Designing a minibinder for HypA

The target is the hydrogenase maturation factor HypA from Caldimicrobium.

Target sequence: MHEYSLFLSLLKIIEDQLKPFKNPRVSKAVLLIGEFSGIDLEYLKEVIKNFKRGTPLDRAEIIFEEEPLKVRCFSCGREGEPQENKALCPFCGSFEVKIIGGLDLILKTLEIEDEEGFSN

Starting binder sequence: EELSLFAEIEPDESGESLFLFITIFDDDGNILLDEVFRVPASSPEDISKEQWRDILREALQKVREFLEEEEQ

Structure prediction before any mutation:
């Protein structure tokens, strides 16, 4: 996984969300990091620290949260996190599941200040 | 992205290990991984949380590597 490429993708998403605002700046961003995303969190933090200057994230508070693996069972239809000593479905024990969370980096929250200095 | 995962579990000849036949595919039905893992356990309910997590981590990493190779 290329953490610099992830940062660039994150910036593109943020810039798209800032388009409706006249003079936006980001005050806070919460990033949800999938447990099974393969992301090296410490390296991602270093990439962001080193390359955020001159971007909308320049002075933003950036918070990292972990997202656990989440599945939807093909056998029982229920959703949940795999549990200790159970197959992949925590409810019926099935080994046939769709993985619906915990694989990606997600922008969970973006707080935006407009030209008047108020948070979005 | 959402991925589908199927596993079949069979004991080895010794009864001391299990073969885990794991298939992962995308929503279009393309197979992204079709691999066999071995875990030291006597039965499926004896597979520990950490053993499952290690297997899943390895499998999903192989999927990511496969997908990255296709992009290049």
């Amino acid at each position: 996984m290329h953490e610099y490429s992830l940062f660039l993708s994150l910036l593109k998403i943020i810039e798209d969300q800032l388009k409706p605002f006249k003079n936006p700046r980001v005050s806070k961003a919460v990033l949800l990091i999938g447990e099974f995303s393969g992301i090296d969190l410490e390296y991602l933090k270093e990439v962001i620290k080193n390359f955020k200057r001159g971007t909308p994230l320049d002075r933003a508070e950036i918070i990292f949260e972990e997202e656990p693996l989440k599945v939807r069972c093909f056998s029982c239809g229920r959703e949940g996190e795999p549990q200790e000593n159970k197959a992949l479905c925590p409810f019926c024990g099935s080994f046939e599941v769709k993985i619906i969370g915990g694989l990606d980096l997600i922008l969970k929250t973006l707080e935006i200040e407009d030209e008047e200095g108020f948070s979005n | 992205e959402e991925l589908s995962l199927f596993a079949e579990i069979e004991p080895d000849e010794s009864g001391e290990s299990l073969f885990l036949f794991i298939t992962i595919f995308d929503d279009d039905g393309n197979i992204l991984l079709d691999e066999v893992f071995r875990v030291p356990a006597s039965s499926p309910e004896d597979i520990s949380k950490e053993q499952w997590r290690d297997i899943l981590r390895e499998a999903l990493q192989k999927v990511r590597e496969f997908l990255e190779e296709e992009e290049q």

All structures and binding effects described here are computed predictions that only experiments could confirm.

1. What happens when the starting binder, the initial reference, receives L3K, L5V and A7K? The modelled interaction gets much weaker, and the substitutions are dropped. In the reference, these positions on the binder's first strand form backbone hydrogen bonds with target Ile99, Val97 and Phe95, while the leucines touch target Leu103 and Leu88. The candidate cannot be placed reliably, so its contacts are unknown. Charged lysines plausibly suit this nonpolar surface poorly.

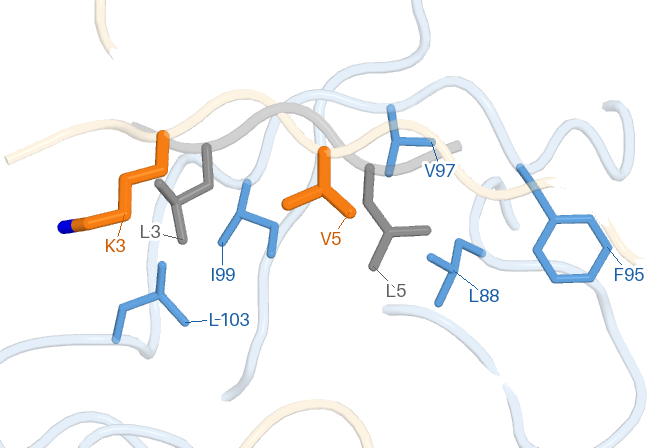
L5V and L3K are shown near target Leu88, Phe95, Val97, Ile99 and Leu103, with old side chains gray, new ones orange and target residues blue. Dashes in these pictures mark polar contacts in a single prediction; a bond that most other predictions lack is treated as absent in the text.

2. How does a candidate with L5K, I47M and K49T compare? It is expected to be a weaker binder, so the reference stands. Binder Lys5 keeps the backbone bond to target Val97 and adds a hydrogen bond to the Phe95 backbone, but trades contact with Leu88 for Ala87. Binder Ala7 loses its backbone bond to target Phe95. Disturbed strand pairing may outweigh the new hydrogen bond from binder Thr49 to target Glu84. Binder Met47 makes no lasting contact.

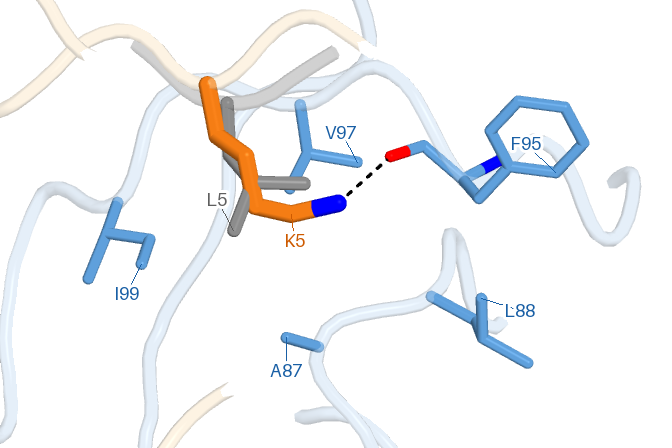
L5K is shown beside target Ala87, Leu88, Phe95 and Val97.

3. What do W52D, L60N and E68F do in the binder's helix? They make the modelled interaction much weaker and are discarded. In the reference, binder Trp52 rests against target Leu88 and Phe95, and binder Leu60 against target Phe36, Ile99 and Leu103, while binder Glu68 has no stable partner. No dependable arrangement emerges for the candidate, probably because small polar side chains cannot cover these hydrophobic patches.

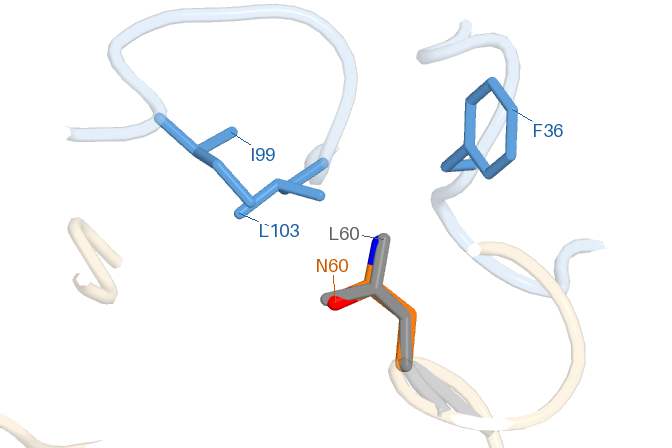
L60N is overlaid on the reference's pose, near target Phe36, Ile99 and Leu103.

4. What follows from W52F, L60M and R64H in the same helix? This candidate is expected to be a much weaker binder and is set aside. Binder Phe52 keeps target Leu88 but loses Phe95, and binder Met60 loses target Ile99. Binder Arg64 hydrogen-bonds to the backbone of target Phe36 and Ser37, whereas histidine keeps only the Ser37 bond and touches target His2. Several modest losses may add up.

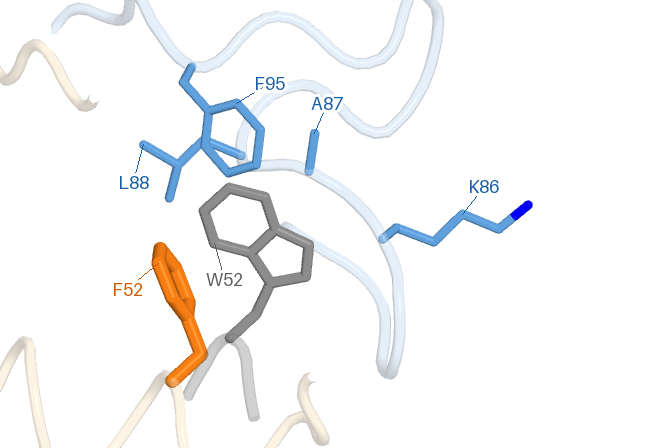
W52F is shown with target Lys86, Ala87, Leu88 and Phe95.

5. How do L3F and I9V in the strand fare with R53I in the helix? The modelled interaction gets weaker, and none is kept. Binder Phe3 and Val9 preserve their predecessors' contacts. Binder Ile53 still lies against target Phe36 but cannot form arginine's salt bridge with target Glu35. That missing charge pair is a plausible cause, although the candidate does not isolate it.

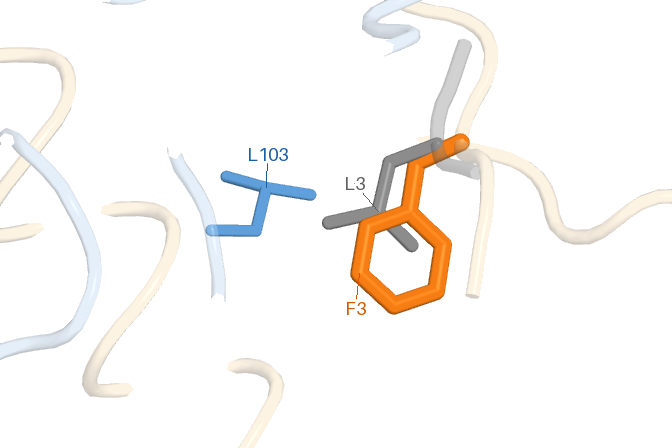
L3F is shown next to target Leu103.

6. What is the effect of L5F, A7Y and D27S? A much weaker binder is expected, leaving the reference unchanged. Aromatic rings replace binder Leu5 and Ala7 where the strand pairs with target Val97 and Phe95, and serine removes the charge that lets binder Asp27, in a loop, pair with target Lys98. The candidate has no trustworthy placement, so crowding and a lost salt bridge are only possible explanations.

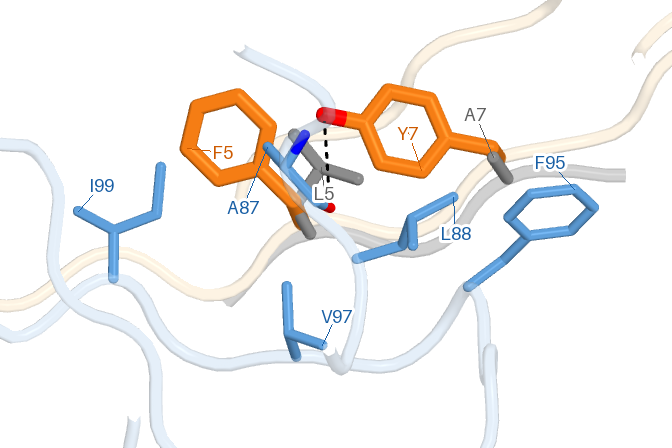
L5F and A7Y are shown among target Ala87, Leu88, Phe95, Val97 and Ile99.

7. Where do E2K, L5I and I47L lead? The modelled interaction gets weaker, so they are not adopted. Binder Ile5 keeps the backbone bond to target Val97, but its side chain meets Ile99 instead of Leu88. Binder Lys2 loses target Ile100 and remains beside target Lys98, now a like charge. Either change could be costly, while binder Leu47 finds no consistent partner.

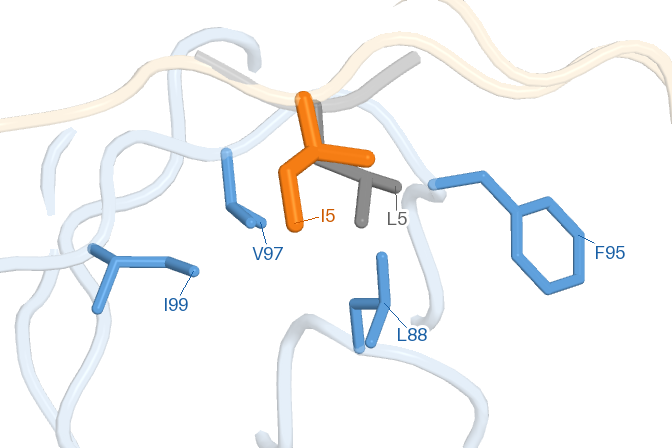
L5I is shown with target Leu88, Phe95, Val97 and Ile99.

8. What comes of K49H, R57Y and R64L along the helix? The modelled interaction stays about the same, and the reference is retained. Binder His49 and Tyr57 maintain the contacts with target Glu84 and Phe36, respectively. Binder Leu64 gives up arginine's hydrogen bonds, but binder Gln61 now bonds to the backbone of target Phe36, which may compensate.

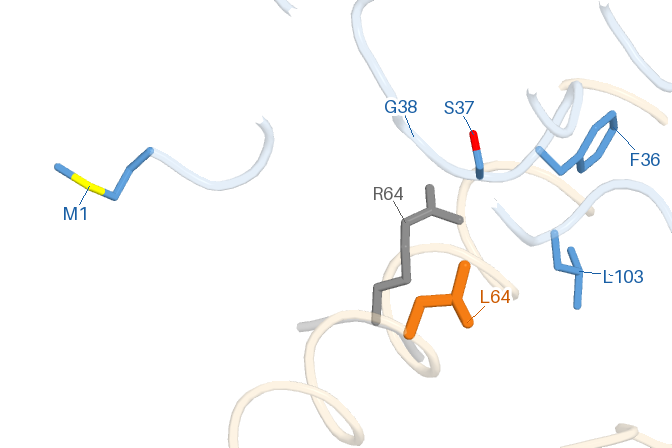
R64L is shown near target Phe36, Ser37, Gly38 and Leu103.

9. How does the binder respond to L5T, R53Q and R64F? It is expected to bind more weakly, and the candidate is dropped. Binder Thr5 exchanges target Leu88 for Ile99, binder Gln53 loses the salt bridge to target Glu35, and binder Phe64 holds no lasting contact. Binder Phe6 also leaves target Phe74, and the backbone bond from binder Ala7 to target Phe95 disappears. Both strand and helix appear to loosen.

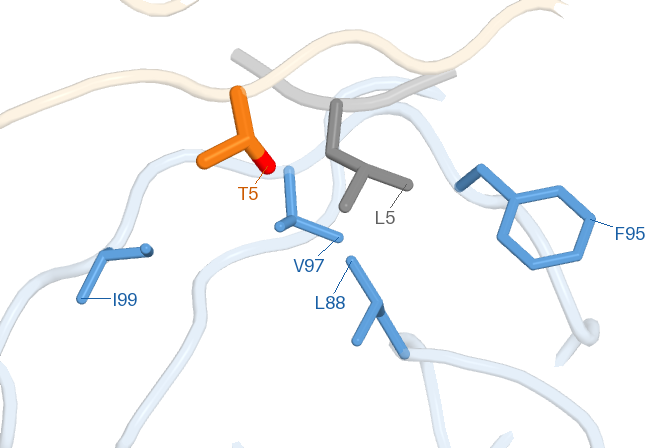
L5T is shown alongside target Leu88, Phe95, Val97 and Ile99.

10. What results from combining E1D, I47F and L56Y? The modelled interaction becomes much weaker, so nothing carries forward. In the reference, binder Glu1 and Ile47 sit in loops and only graze the target, whereas binder Leu56 nestles against target Phe36 and Leu88. A larger, hydroxyl-bearing tyrosine may not fit there, but the candidate's position is too uncertain to show this.

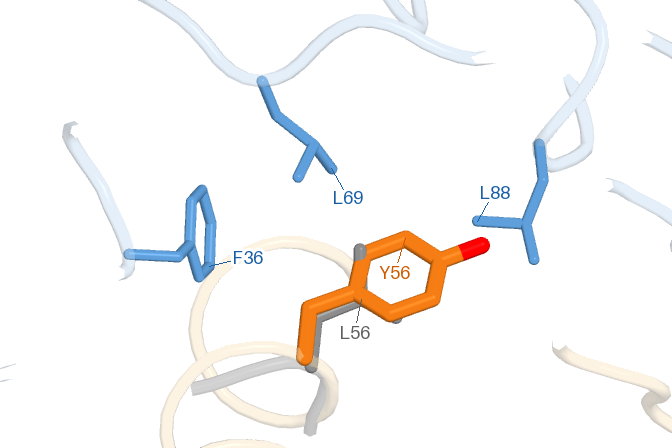
L56Y is overlaid on the reference's pose, near target Phe36, Leu69 and Leu88.

11. How does a candidate carrying E45R, K49D and L60M perform? It is expected to be a weaker binder and is not kept. Binder Met60 retains target Leu103 but loses Phe36 and Ile99, thinning the hydrophobic contact. Binder Asp49 loses lysine's contact with target Glu84, perhaps through repulsion between the acids. Binder position 45 hardly engages the target in either form.

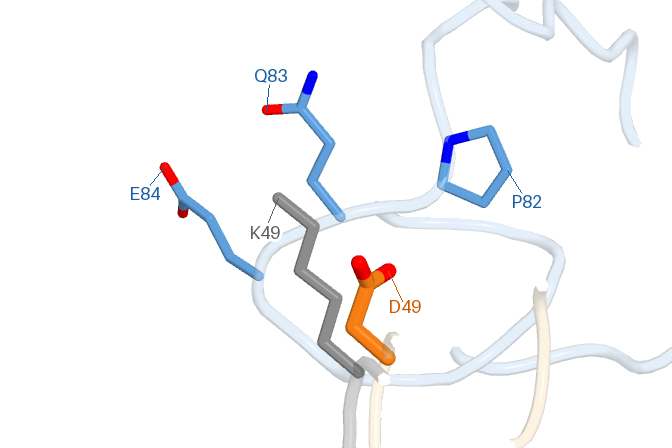
K49D is shown beside target Pro82, Gln83 and Glu84.

12. What changes with L3Y, R64E and E68A? The modelled interaction gets weaker, and the reference remains. Binder Tyr3 preserves the backbone bond to target Ile99 and the contact with Leu103, while binder position 68 stays out of the interface. The visible losses center on the target's Phe36 loop: binder Glu64 makes none of arginine's hydrogen bonds, and binder Leu60 slips off the ring. These may account for the decline.

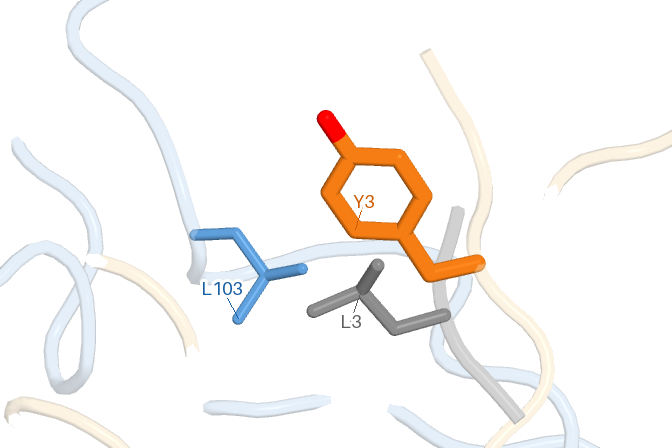
L3Y is shown against target Leu103.

13. What if L3Y instead accompanies L5F and F6T? The candidate is expected to be a weaker binder and is discarded. Binder Phe5 touches target Val97 and Ile99 as well as Leu88, and binder Tyr3 keeps leucine's contacts. However, binder Thr6 loses target Phe74, and binder Leu60 again loses target Phe36. Broader contact at one position apparently does not offset the losses elsewhere.

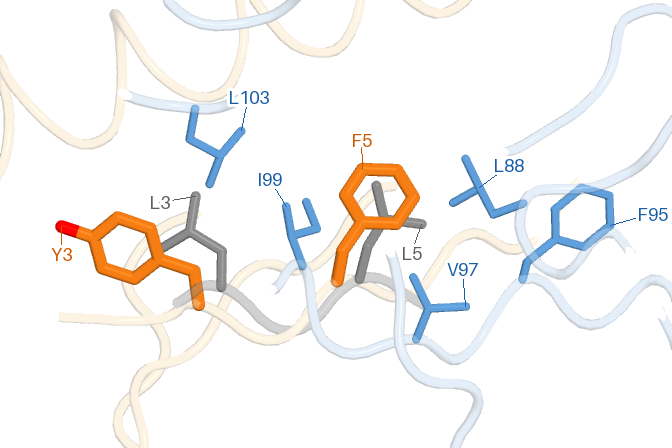
L5F and L3Y are shown with target Leu88, Val97, Ile99 and Leu103.

14. What do L5M, A7I and P44E do together? The modelled interaction gets stronger, and this candidate becomes the reference. Binder Met5 spans target Leu88 and Ile99, while binder Ile7 adds side-chain contact with target Leu88 and Phe95. Both keep their backbone bonds. From a loop, binder Glu44 settles against target Phe95, although binder Trp52 loses target Leu88. Fuller nonpolar packing along an intact strand pairing is a likely reason, but no substitution can be credited alone.

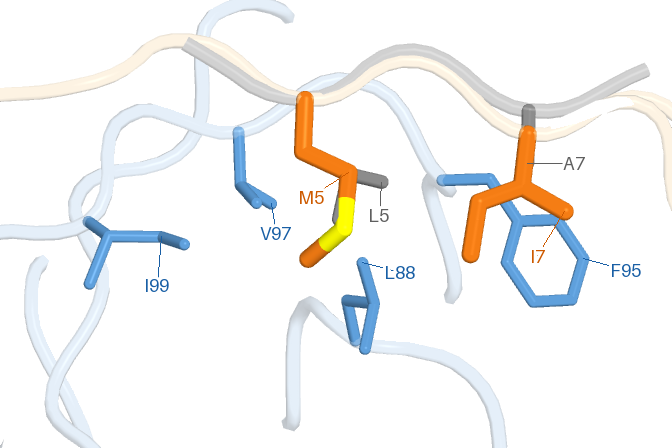
L5M and A7I are shown among target Leu88, Phe95, Val97 and Ile99.

15. How does this reference respond to I7K, R53K and R64H? The result is expected to be a much weaker binder and is dropped. With no reliable model of the complex, only the old contacts offer clues. Binder Lys7 puts a charge where isoleucine meets target Leu88 and Phe95, echoing the first candidate. The binder also gives up the arginines that engage target Glu35, Phe36 and Ser37, so the cost may be shared.

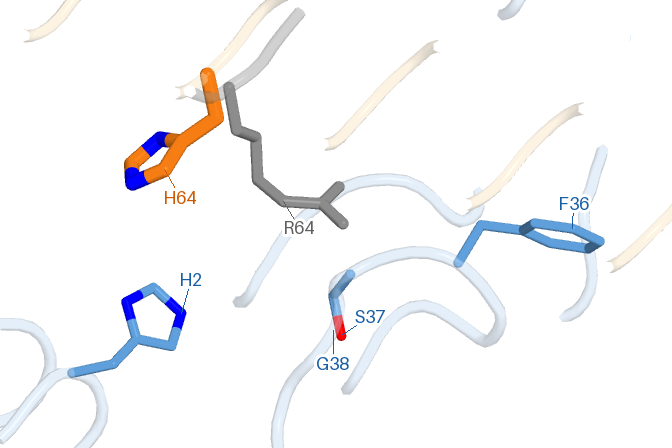
R64H is shown near target His2, Phe36, Ser37 and Gly38.

16. What is the outcome of E45M, W52F and R64K? The modelled interaction gets weaker, so the reference holds. Binder Phe52 reaches target Asn85, Leu88 and Phe95, binder Lys64 bonds to the backbone of target Phe36, Ser37 and Leu103, and binder Met45 only skims target Lys86. Binder Glu2 switches its salt bridge from target Arg72 to Lys98, while binder Leu3 and Phe6 lose target Leu103 and Phe74, respectively. These mixed changes do not clearly explain the result.

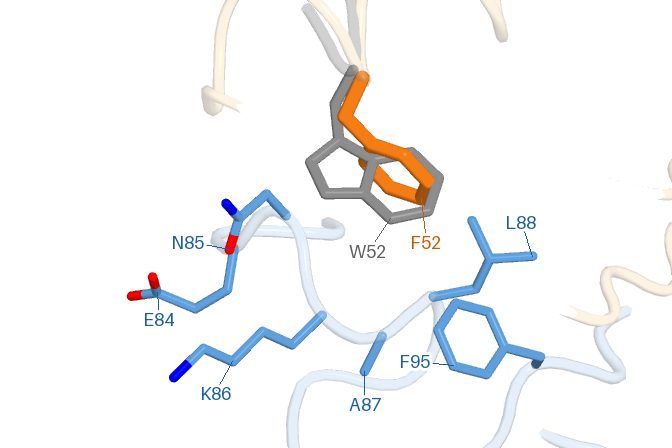
W52F is shown with target Asn85, Lys86, Leu88 and Phe95.

17. How do F6W, R57Y and R64Q compare with the reference? They are expected to give a weaker binder and are left behind. Binder Trp6 keeps target Glu96 but loses Phe74, as threonine does, suggesting that phenylalanine fits this spot better than either. Binder Gln64 bonds to the backbone of target Leu103 instead of Phe36 and Ser37. Binder Tyr57 adds contact with target Gly38, apparently without making up the difference.

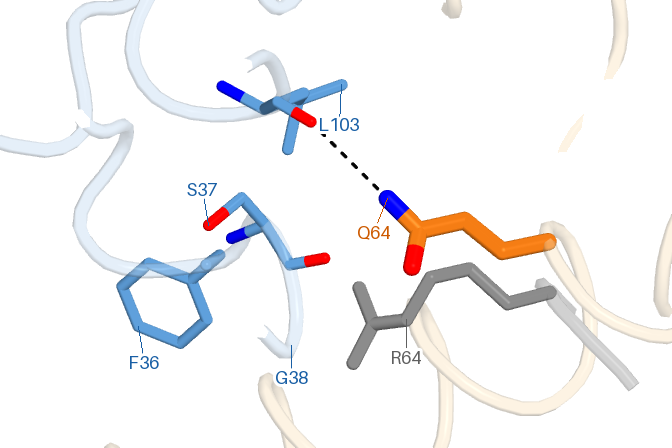
R64Q is shown beside target Phe36, Ser37, Gly38 and Leu103.

18. What happens with E1Q, S4D and L60F? The candidate is expected to be a stronger binder and becomes the reference. Binder Phe60 keeps target Phe36 and Leu103 and extends to Leu69 and Ile99. Binder Asp4 stays against target Phe74 and adds a salt bridge with Lys98, while binder Gln1 makes only glancing contact. The larger hydrophobic side chain and new charge pair may both help, despite the loss of binder Glu2's salt bridge with target Arg72.

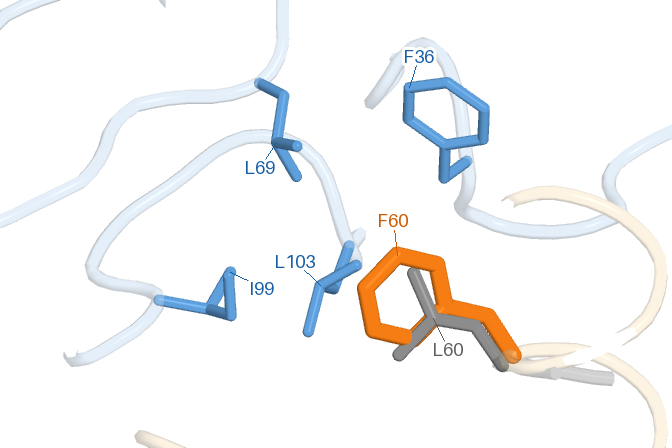
L60F is shown among target Phe36, Leu69, Ile99 and Leu103.

The best design overall carries E1Q, S4D, L5M, A7I, P44E and L60F. Its interface is modelled with confidence, and it is expected to be a much stronger binder than the starting design.

Final binder sequence: QELDMFIEIEPDESGESLFLFITIFDDDGNILLDEVFRVPASSEEDISKEQWRDILREAFQKVREFLEEEEQ

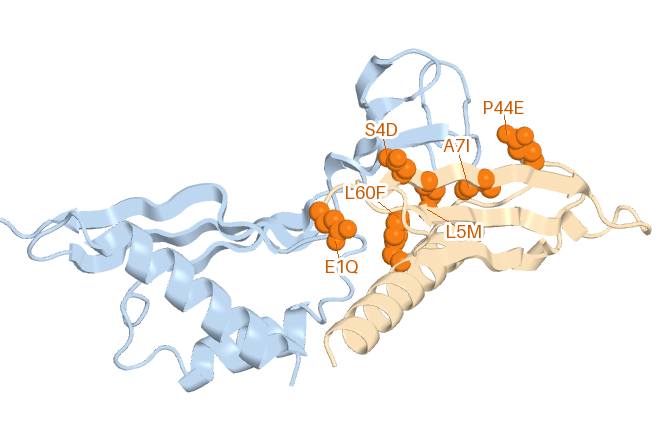
The whole final complex is shown with the target pale blue, the binder pale orange and side chains that differ from the start as orange spheres.

The predictions favor a binder strand whose positions 3, 5 and 7 pair with the backbone of target Ile99, Val97 and Phe95 and carry nonpolar side chains, here leucine, methionine and isoleucine. They also favor binder Phe6 against target Phe74, and acidic residues at binder positions 4 and 27 beside target Lys98.

On the binder's helix, the favored arrangement places Trp52 against target Phe95 and Phe60 in the target patch formed by Phe36, Leu69, Ile99 and Leu103. Binder Leu56 also covers target Phe36, and binder Arg53 pairs with target Glu35. Binder Arg64 bonds to the backbone of target Phe36 and Ser37, although one candidate does about as well without it.

The predictions disfavor lysine at binder positions 3, 5 and 7, small polar residues at 52 and 60, and tyrosine at 56. Even conservative choices, such as isoleucine at 5, phenylalanine at 52 or methionine at 60, appear only in candidates expected to bind more weakly. Because the substitutions always come in groups, these preferences are inferences, and together they favor filling the target's hydrophobic patches while preserving the strand pairing and the charge pairs with target Lys98 and Glu35.